# Fitting a helical minibinder to a chemotaxis protein

A glutamate stands out at the edge of a largely hydrophobic site, offering a charged partner amid leucines, methionines and aromatic rings. It belongs to the target, a chemotaxis protein from Rhodobacterales, of which the sequence below may be a single domain. The binder is a 73-residue minibinder that lays two helices against this site. All structures and binding effects here come from computation, not experiment.

Target sequence: MQGQHETISGLSAISAREMRQLYSKVQTLEDVVHDIFDRGTKPTRQETQSLQDFDLVMQTLAGMASFYERVEAQVMDTGEADIQAATDTVTLQKLRERLREIGSFVPN

Starting binder: MSEEDVRIAEELRKAAEEVHRLVLRLGVLVNARAEERGRPELAELFQELIESSARILNYAKRIEEIARRAYNS

Structure prediction before any mutation:
């Protein structure tokens, strides 16, 4: 019934679940695309770069999901969301590195 | 809710934007090859990816909005 007063805990839980599900779907798509290239036409240079995006997407989703899962756990434990306290510094550093990588390669 | 919490929420929203952009780019690759190989089920899978990444982005925007309101109050 509640739409306009969604909580950070609820949004974090839904987001983490969605990200884990998307991770699996991207992995499935990656397997299919590799099969297509193995059976036929070689990928172009641009397509080869895009194939690396599968791993980047999956790793980013896993890191984001882990972060949101920790936010949800924090709220369950203390009754309040503390985004900074839920942060794993190593995880955020990896996310920042991946974001720089995305920004440094922008095909037309 | 601290200023750092808002900054972290903003970084996660930007990451979700990049995930959505990457999903769209993968879709261009998939659509070109799905037609070539007669695999129409891939278009449906791709549509699911687009919609899921869009929902993820919307959730991140909502979290950022909630964090900003809490910080400013």

Each mutant is compared with the parent sequence, meaning the best design up to that point, and replaces it only by ranking better.

## The start of helix 1 and the face of helix 2

Binder D5 rests against target I83 and Q84, hydrogen-bonds to the Q84 backbone and lies near the like-charged target D82. Would you expect D5->N to loosen the binder's hold?

Result: Yes, the predicted hold loosens greatly. N5 keeps no stable contact, and binder A15, E18 and L22 lose their respective contacts with target L99, I102 and L56. Asparagine has nearly the shape of aspartate, so the carboxylate may help position this end of the helix despite the nearby negative charge.

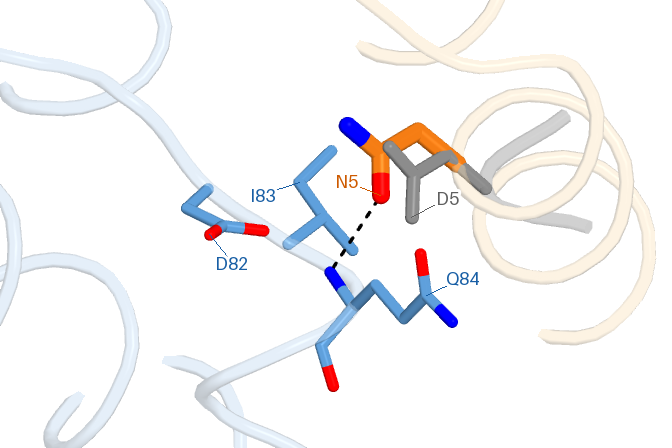
D5->N beside target D82, I83 and Q84, with the old side chain gray, the new one orange and target residues blue. These views use one predicted model apiece and draw its polar contacts as dashes; only those that persist from model to model count as bonds in the text.

On helix 2, binder L45 packs against target L29. Does L45->E weaken or strengthen the association?

Result: It sharply weakens the predicted association, and the mutant cannot be placed reliably on the target. The likely cause is the cost of stripping water from a carboxylate to set it against a leucine.

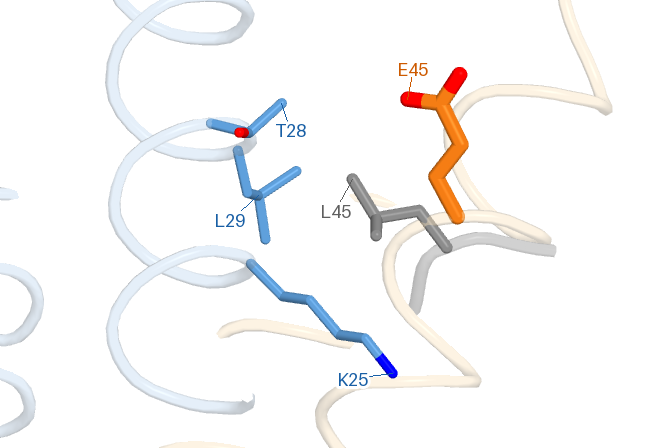
L45->E laid onto the parent's pose, with target K25, T28 and L29.

The ring of binder Y59 lies against target I14 and S15. How would Y59->M change engagement with the target?

Result: Modelled engagement is much weaker, with no dependable binding arrangement. Methionine is hydrophobic, but its flexible chain may be a poor substitute for a broad ring with a polar tip.

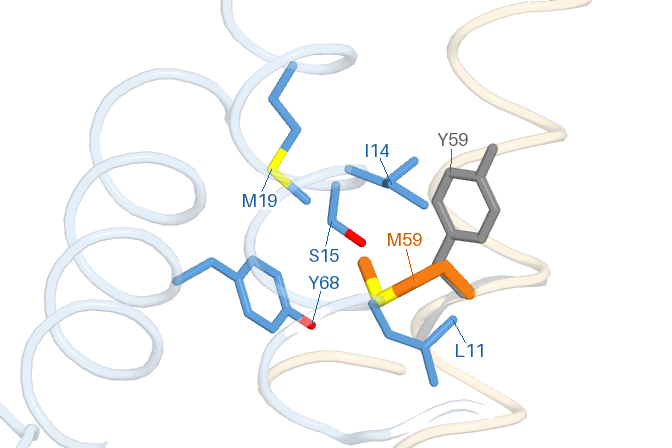
Y59->M laid onto the parent's pose, with target L11, I14, S15, M19 and Y68.

Binder I56 nestles among target E18, M19 and L22. Would you expect I56->R to loosen the hold?

Result: Yes, the computed hold is far looser, and the binder's placement becomes uncertain. Arginine could in principle pair with target E18, but a long, charged side chain probably fits badly against the methionine and leucine.

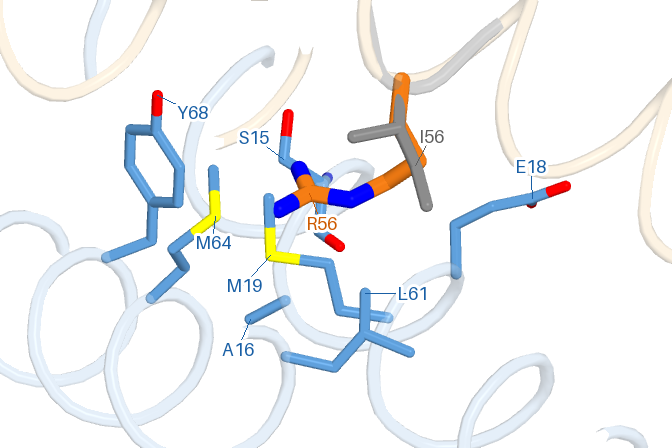
I56->R laid onto the parent's pose, with target residues including E18, M19, L61 and M64.

## The two ends of helix 1

Binder E36, late in helix 1, makes no lasting contact with the target. Does E36->K weaken or strengthen the association?

Result: It greatly weakens the predicted association, leaving no well-defined pose. Direct contacts do not explain this, though reversing the charge might disturb the local electrostatics or the binder's own fold.

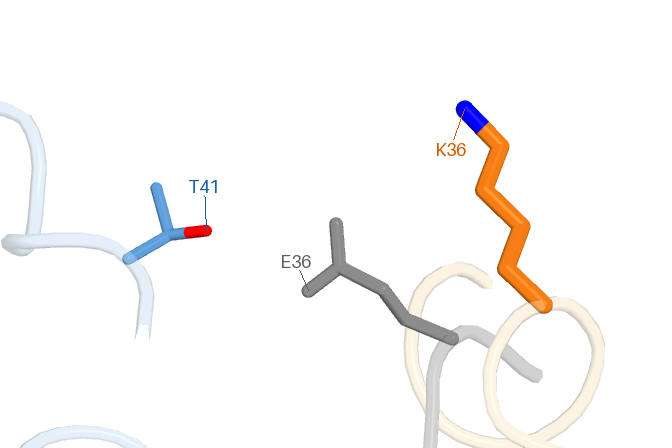
E36->K laid onto the parent's pose, near target T41.

Binder M1, just ahead of helix 1, only grazes target I8 and I83. How would M1->E change engagement?

Result: It weakens modelled engagement. The binder adopts a different pose, with its E1 brushing target H5. Contacts this light offer little explanation for the change.

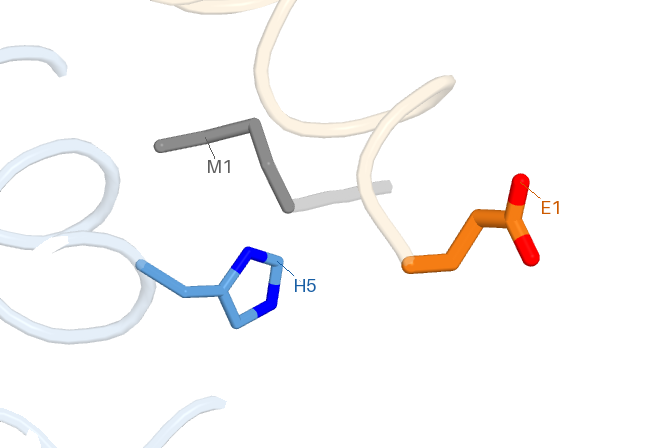
M1->E near target H5, with the parent laid onto the new pose.

Binder D5 still sits against target I83 and Q84, with its hydrogen bond to the Q84 backbone. Would you expect D5->S to loosen the hold?

Result: Yes, the predicted hold loosens. The binder shifts, and its S5 hydrogen-bonds to target S9. Both neutral replacements give up the original contacts, which suggests that polarity alone cannot stand in for aspartate.

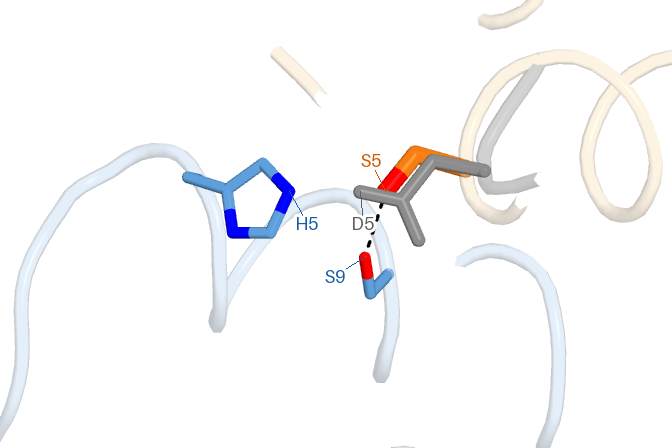
D5->S near target H5 and S9, with the parent laid onto the new pose.

Binder L29 has no consistent target partner in the parent sequence. Does L29->K weaken or strengthen the association?

Result: It weakens the computed association. Binder K29 forms a salt bridge with target E30, but in an altered pose, and the new ion pair apparently does not repay the rearrangement. The starting design remains the parent sequence.

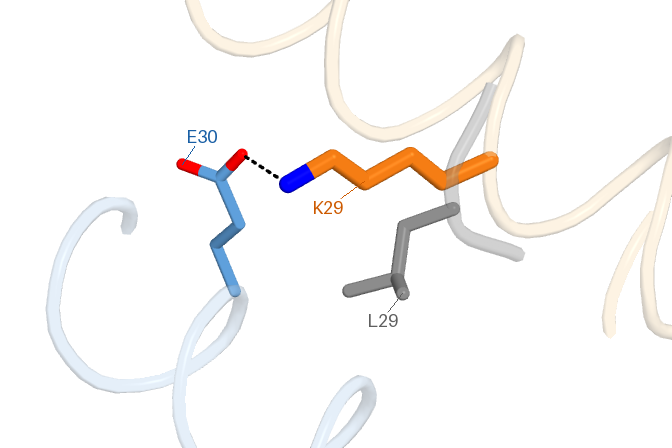
L29->K near target E30, with the parent laid onto the new pose.

At the end of helix 1, binder R37 leans on target I36. How would R37->E change engagement?

Result: It strengthens predicted engagement, and the mutation is carried forward. Binder E37 still rests on target I36, so packing partners do not explain the gain. One possibility is that a negative side chain suits the neighborhood of target R39 better than a positive one.

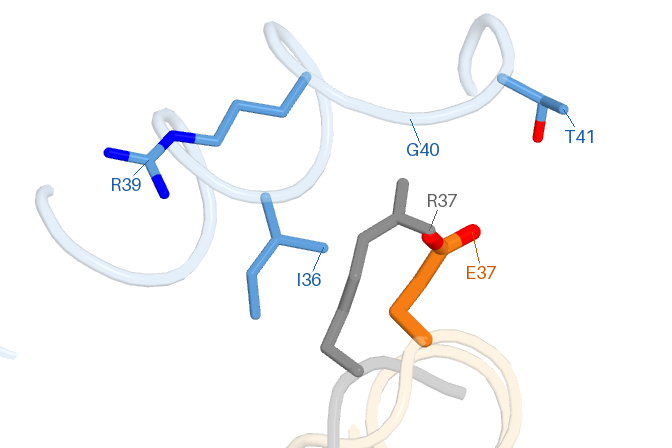
R37->E with target I36, R39, G40 and T41.

## The hydrophobic middle

In the parent sequence, now carrying E37, binder L12 meets target M64, F67 and Y68. Would you expect L12->F to loosen the hold?

Result: No, the modelled hold is about the same, and leucine stays. Binder F12 keeps target M64 and F67 but trades Y68 for L95. This hydrophobic patch seems to accept a ring without rewarding it.

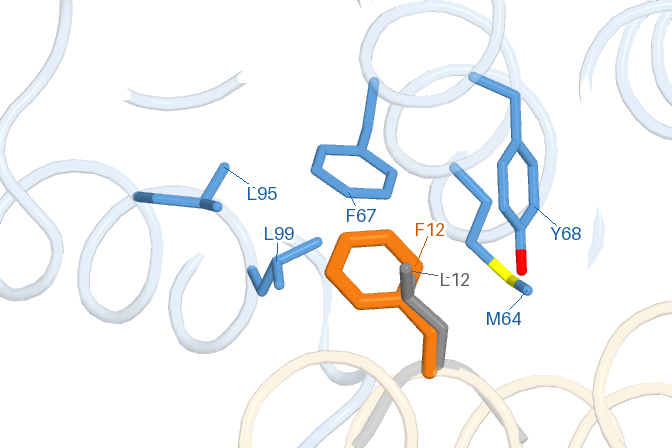
L12->F among target M64, F67, Y68, L95 and L99.

Binder L49, on helix 2, is set against target L22, K25, V26 and L29. Does L49->I weaken or strengthen the association?

Result: It strengthens the predicted association, so I49 joins E37 in the parent sequence. Isoleucine touches the same target residues, while binder I63 gains a contact with target I8. Moving the side chain's branch closer to the backbone may seat helix 2 better without changing its hydrophobic character.

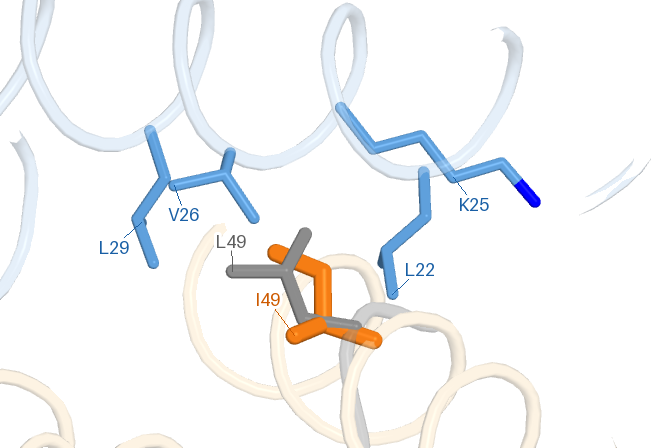
L49->I against target L22, K25, V26 and L29.

With I49 in place, binder L12 still contacts target M64, F67 and Y68. How would L12->F change engagement in this background?

Result: Computed engagement is essentially unchanged, and the mutation is not kept. The ring again touches target M64 and F67, this time reaching L92 in place of Y68. In both backgrounds it appears to exchange one hydrophobic contact for another of similar worth.

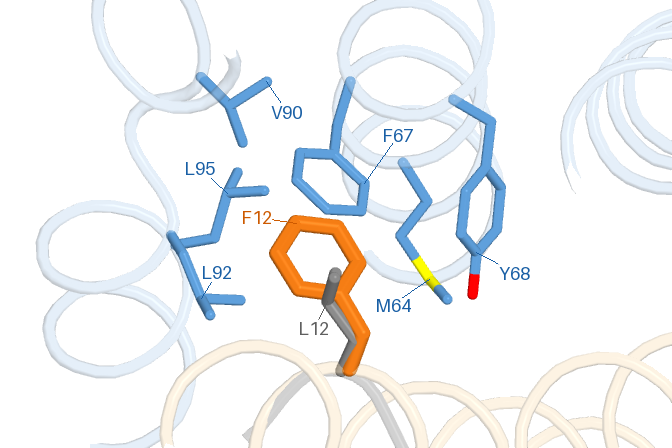
L12->F among target M64, F67, Y68, V90, L92 and L95.

## The polar edges

Binder E4 lies against target Q84. Would you expect E4->T to loosen the hold?

Result: No, the predicted hold hardly changes, and E4 stays. Binder T4 contacts target I102 and V106, while binder I63 loses touch with target I8. The gains and losses may roughly cancel.

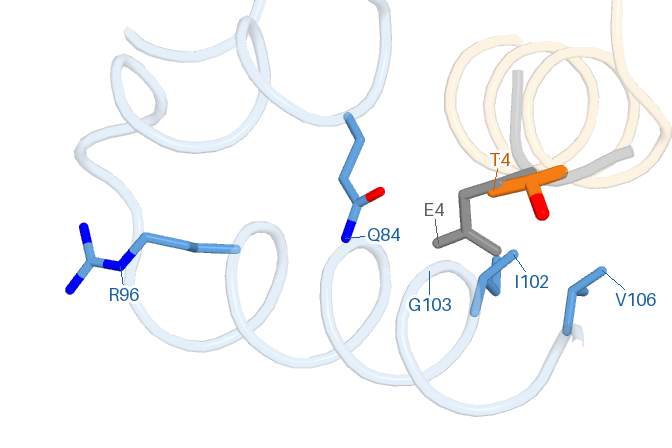
E4->T with target Q84, R96, I102, G103 and V106.

Binder R25 forms a salt bridge with target D53. Does R25->Y weaken or strengthen the association?

Result: It is predicted to do neither, so R25 stays. Binder Y25 hydrogen-bonds to target Q46 and rests on P107. Binder E11 gains a salt bridge with target R96, and binder E18 and L29 pick up target L99 and Q46, respectively. These gains plausibly offset the loss of the original bridge, of binder V30's contact with target L29 and of binder L45's with target K25.

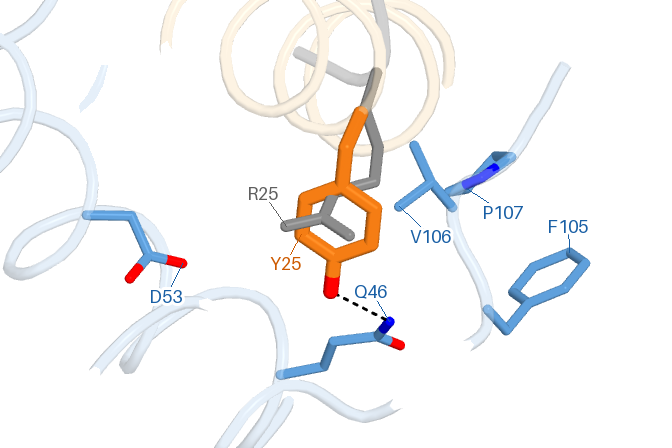
R25->Y with target Q46, D53, F105, V106 and P107.

Binder S52 hydrogen-bonds to target E18, the glutamate at the site's edge, and packs against both it and target L22. How would S52->L change engagement?

Result: Modelled engagement stays about level, and serine remains. Leucine gives up the hydrogen bond but extends the packing to target Q21 and K25. Elsewhere, binder I8 reaches target Q84, and binder E11 packs and pairs with target R96. The added contact probably makes up for the lost bond.

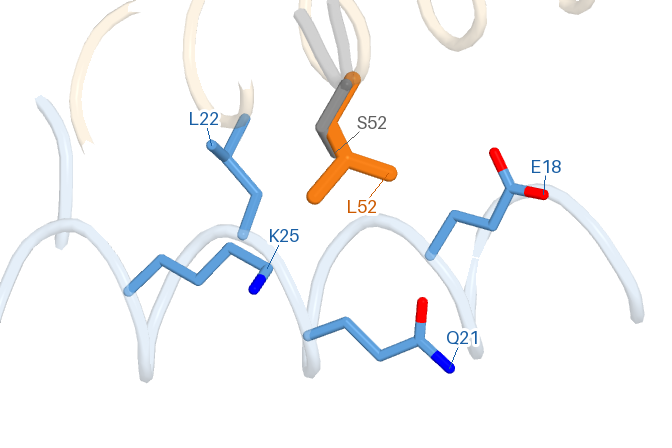
S52->L beside target E18, Q21, L22 and K25.

## Along the flanks of both helices

In the current parent sequence, binder L29 touches target F37, E47 and S50. Would you expect L29->F to loosen the hold?

Result: No, the computed hold is much the same, and leucine is retained. The ring finds the same partners, so its extra bulk seems to add little. New contacts elsewhere bring no clear benefit: binder D5 hydrogen-bonds to the backbone of target I83, binder I8 meets target Q84, and binder E11 pairs with target R96.

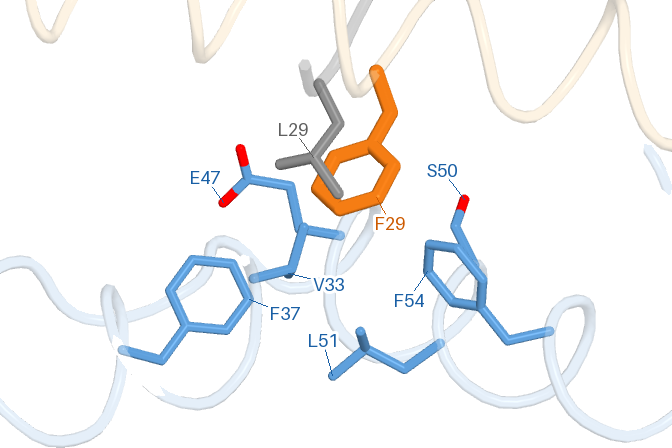
L29->F with target V33, F37, E47, S50, L51 and F54.

Binder I63 sits among target I8, L11 and Y68. Does I63->M weaken or strengthen the association?

Result: The prediction shows neither, and I63 stays. Methionine keeps those partners, while binder Y59 gains target L11 and binder L12 loses target M64. Either hydrophobic shape appears to serve here.

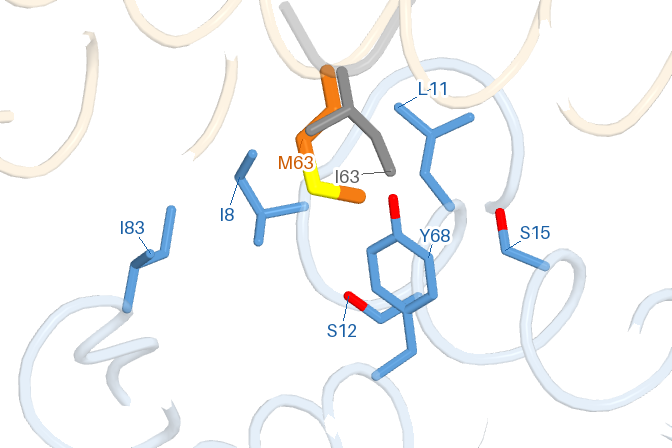
I63->M with target residues including I8, L11 and Y68.

Binder E11 makes only glancing contact with target L99. How would E11->D change engagement?

Result: Predicted engagement is about unchanged, and the mutation is left behind. The shorter D11 forms a salt bridge with target R96. An ion pair at the rim may earn little because water already stabilizes both charges.

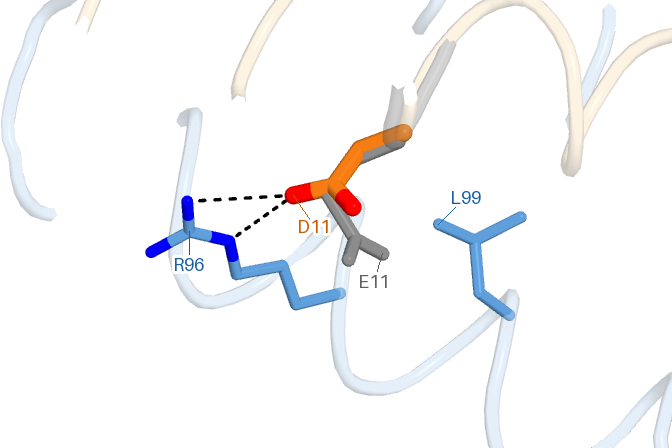
E11->D near target R96 and L99.

Binder Y59 still lies against target I14 and S15. Would you expect Y59->R to loosen the hold?

Result: No, the modelled hold is about the same, and tyrosine stays. Arginine keeps both partners, adds target L11 and forms a salt bridge with target E18. Like tyrosine, it combines packing surface with a strongly polar end, which may be what methionine lacks, although that mutant comes from a different parent sequence.

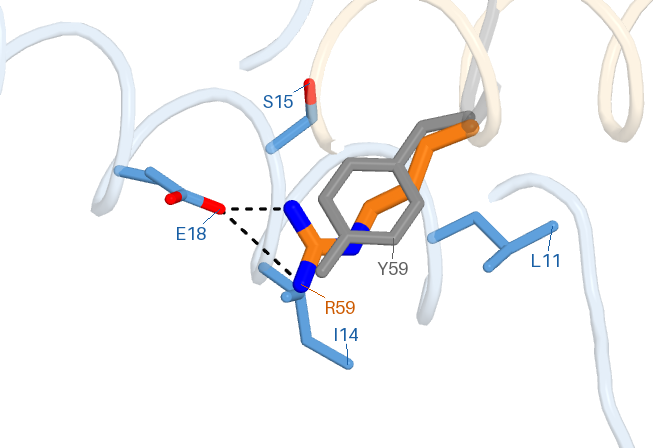
Y59->R with target L11, I14, S15 and E18.

## The whole interface

The best design overall carries R37->E and L49->I, and its predicted binding ranks far above that of the starting binder.

Final binder: MSEEDVRIAEELRKAAEEVHRLVLRLGVLVNARAEEEGRPELAELFQEIIESSARILNYAKRIEEIARRAYNS

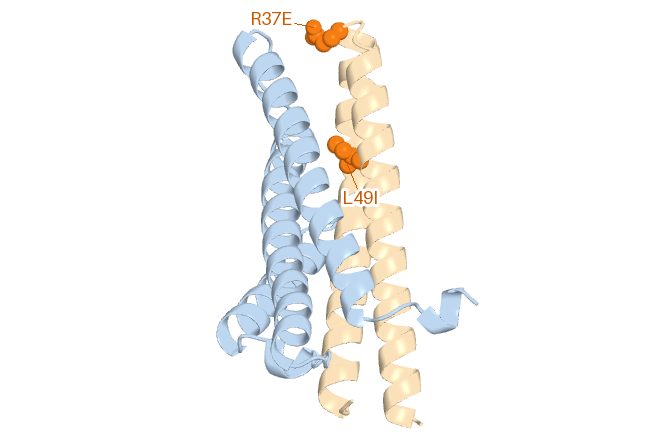
The final complex, with the target pale blue, the binder pale orange and the side chains changed by R37->E and L49->I as orange spheres.

The predictions favor a binder with a continuous hydrophobic face. On helix 2, binder L45, I49 and I56 cover the target's stretch from M19 to L29. Isoleucine is preferred over leucine at 49, and the charged replacements tried at 45 and 56 fare very poorly. Binder positions 12, 29 and 63 accept the other hydrophobic side chains tried there, with no clear gain.

Around that face, the predictions favor aspartate at binder position 5, glutamate over the positive alternatives at 36 and 37, and a large side chain with a polar end, tyrosine or arginine, at 59. Binder S52 and R55 give target E18 polar partners, though leucine does about as well at 52. The predictions argue against glutamate at binder position 1 and lysine at 29, and against valuing a new salt bridge for its own sake: on this target, preserving the pose and fitting the hydrophobic surface appear to matter more.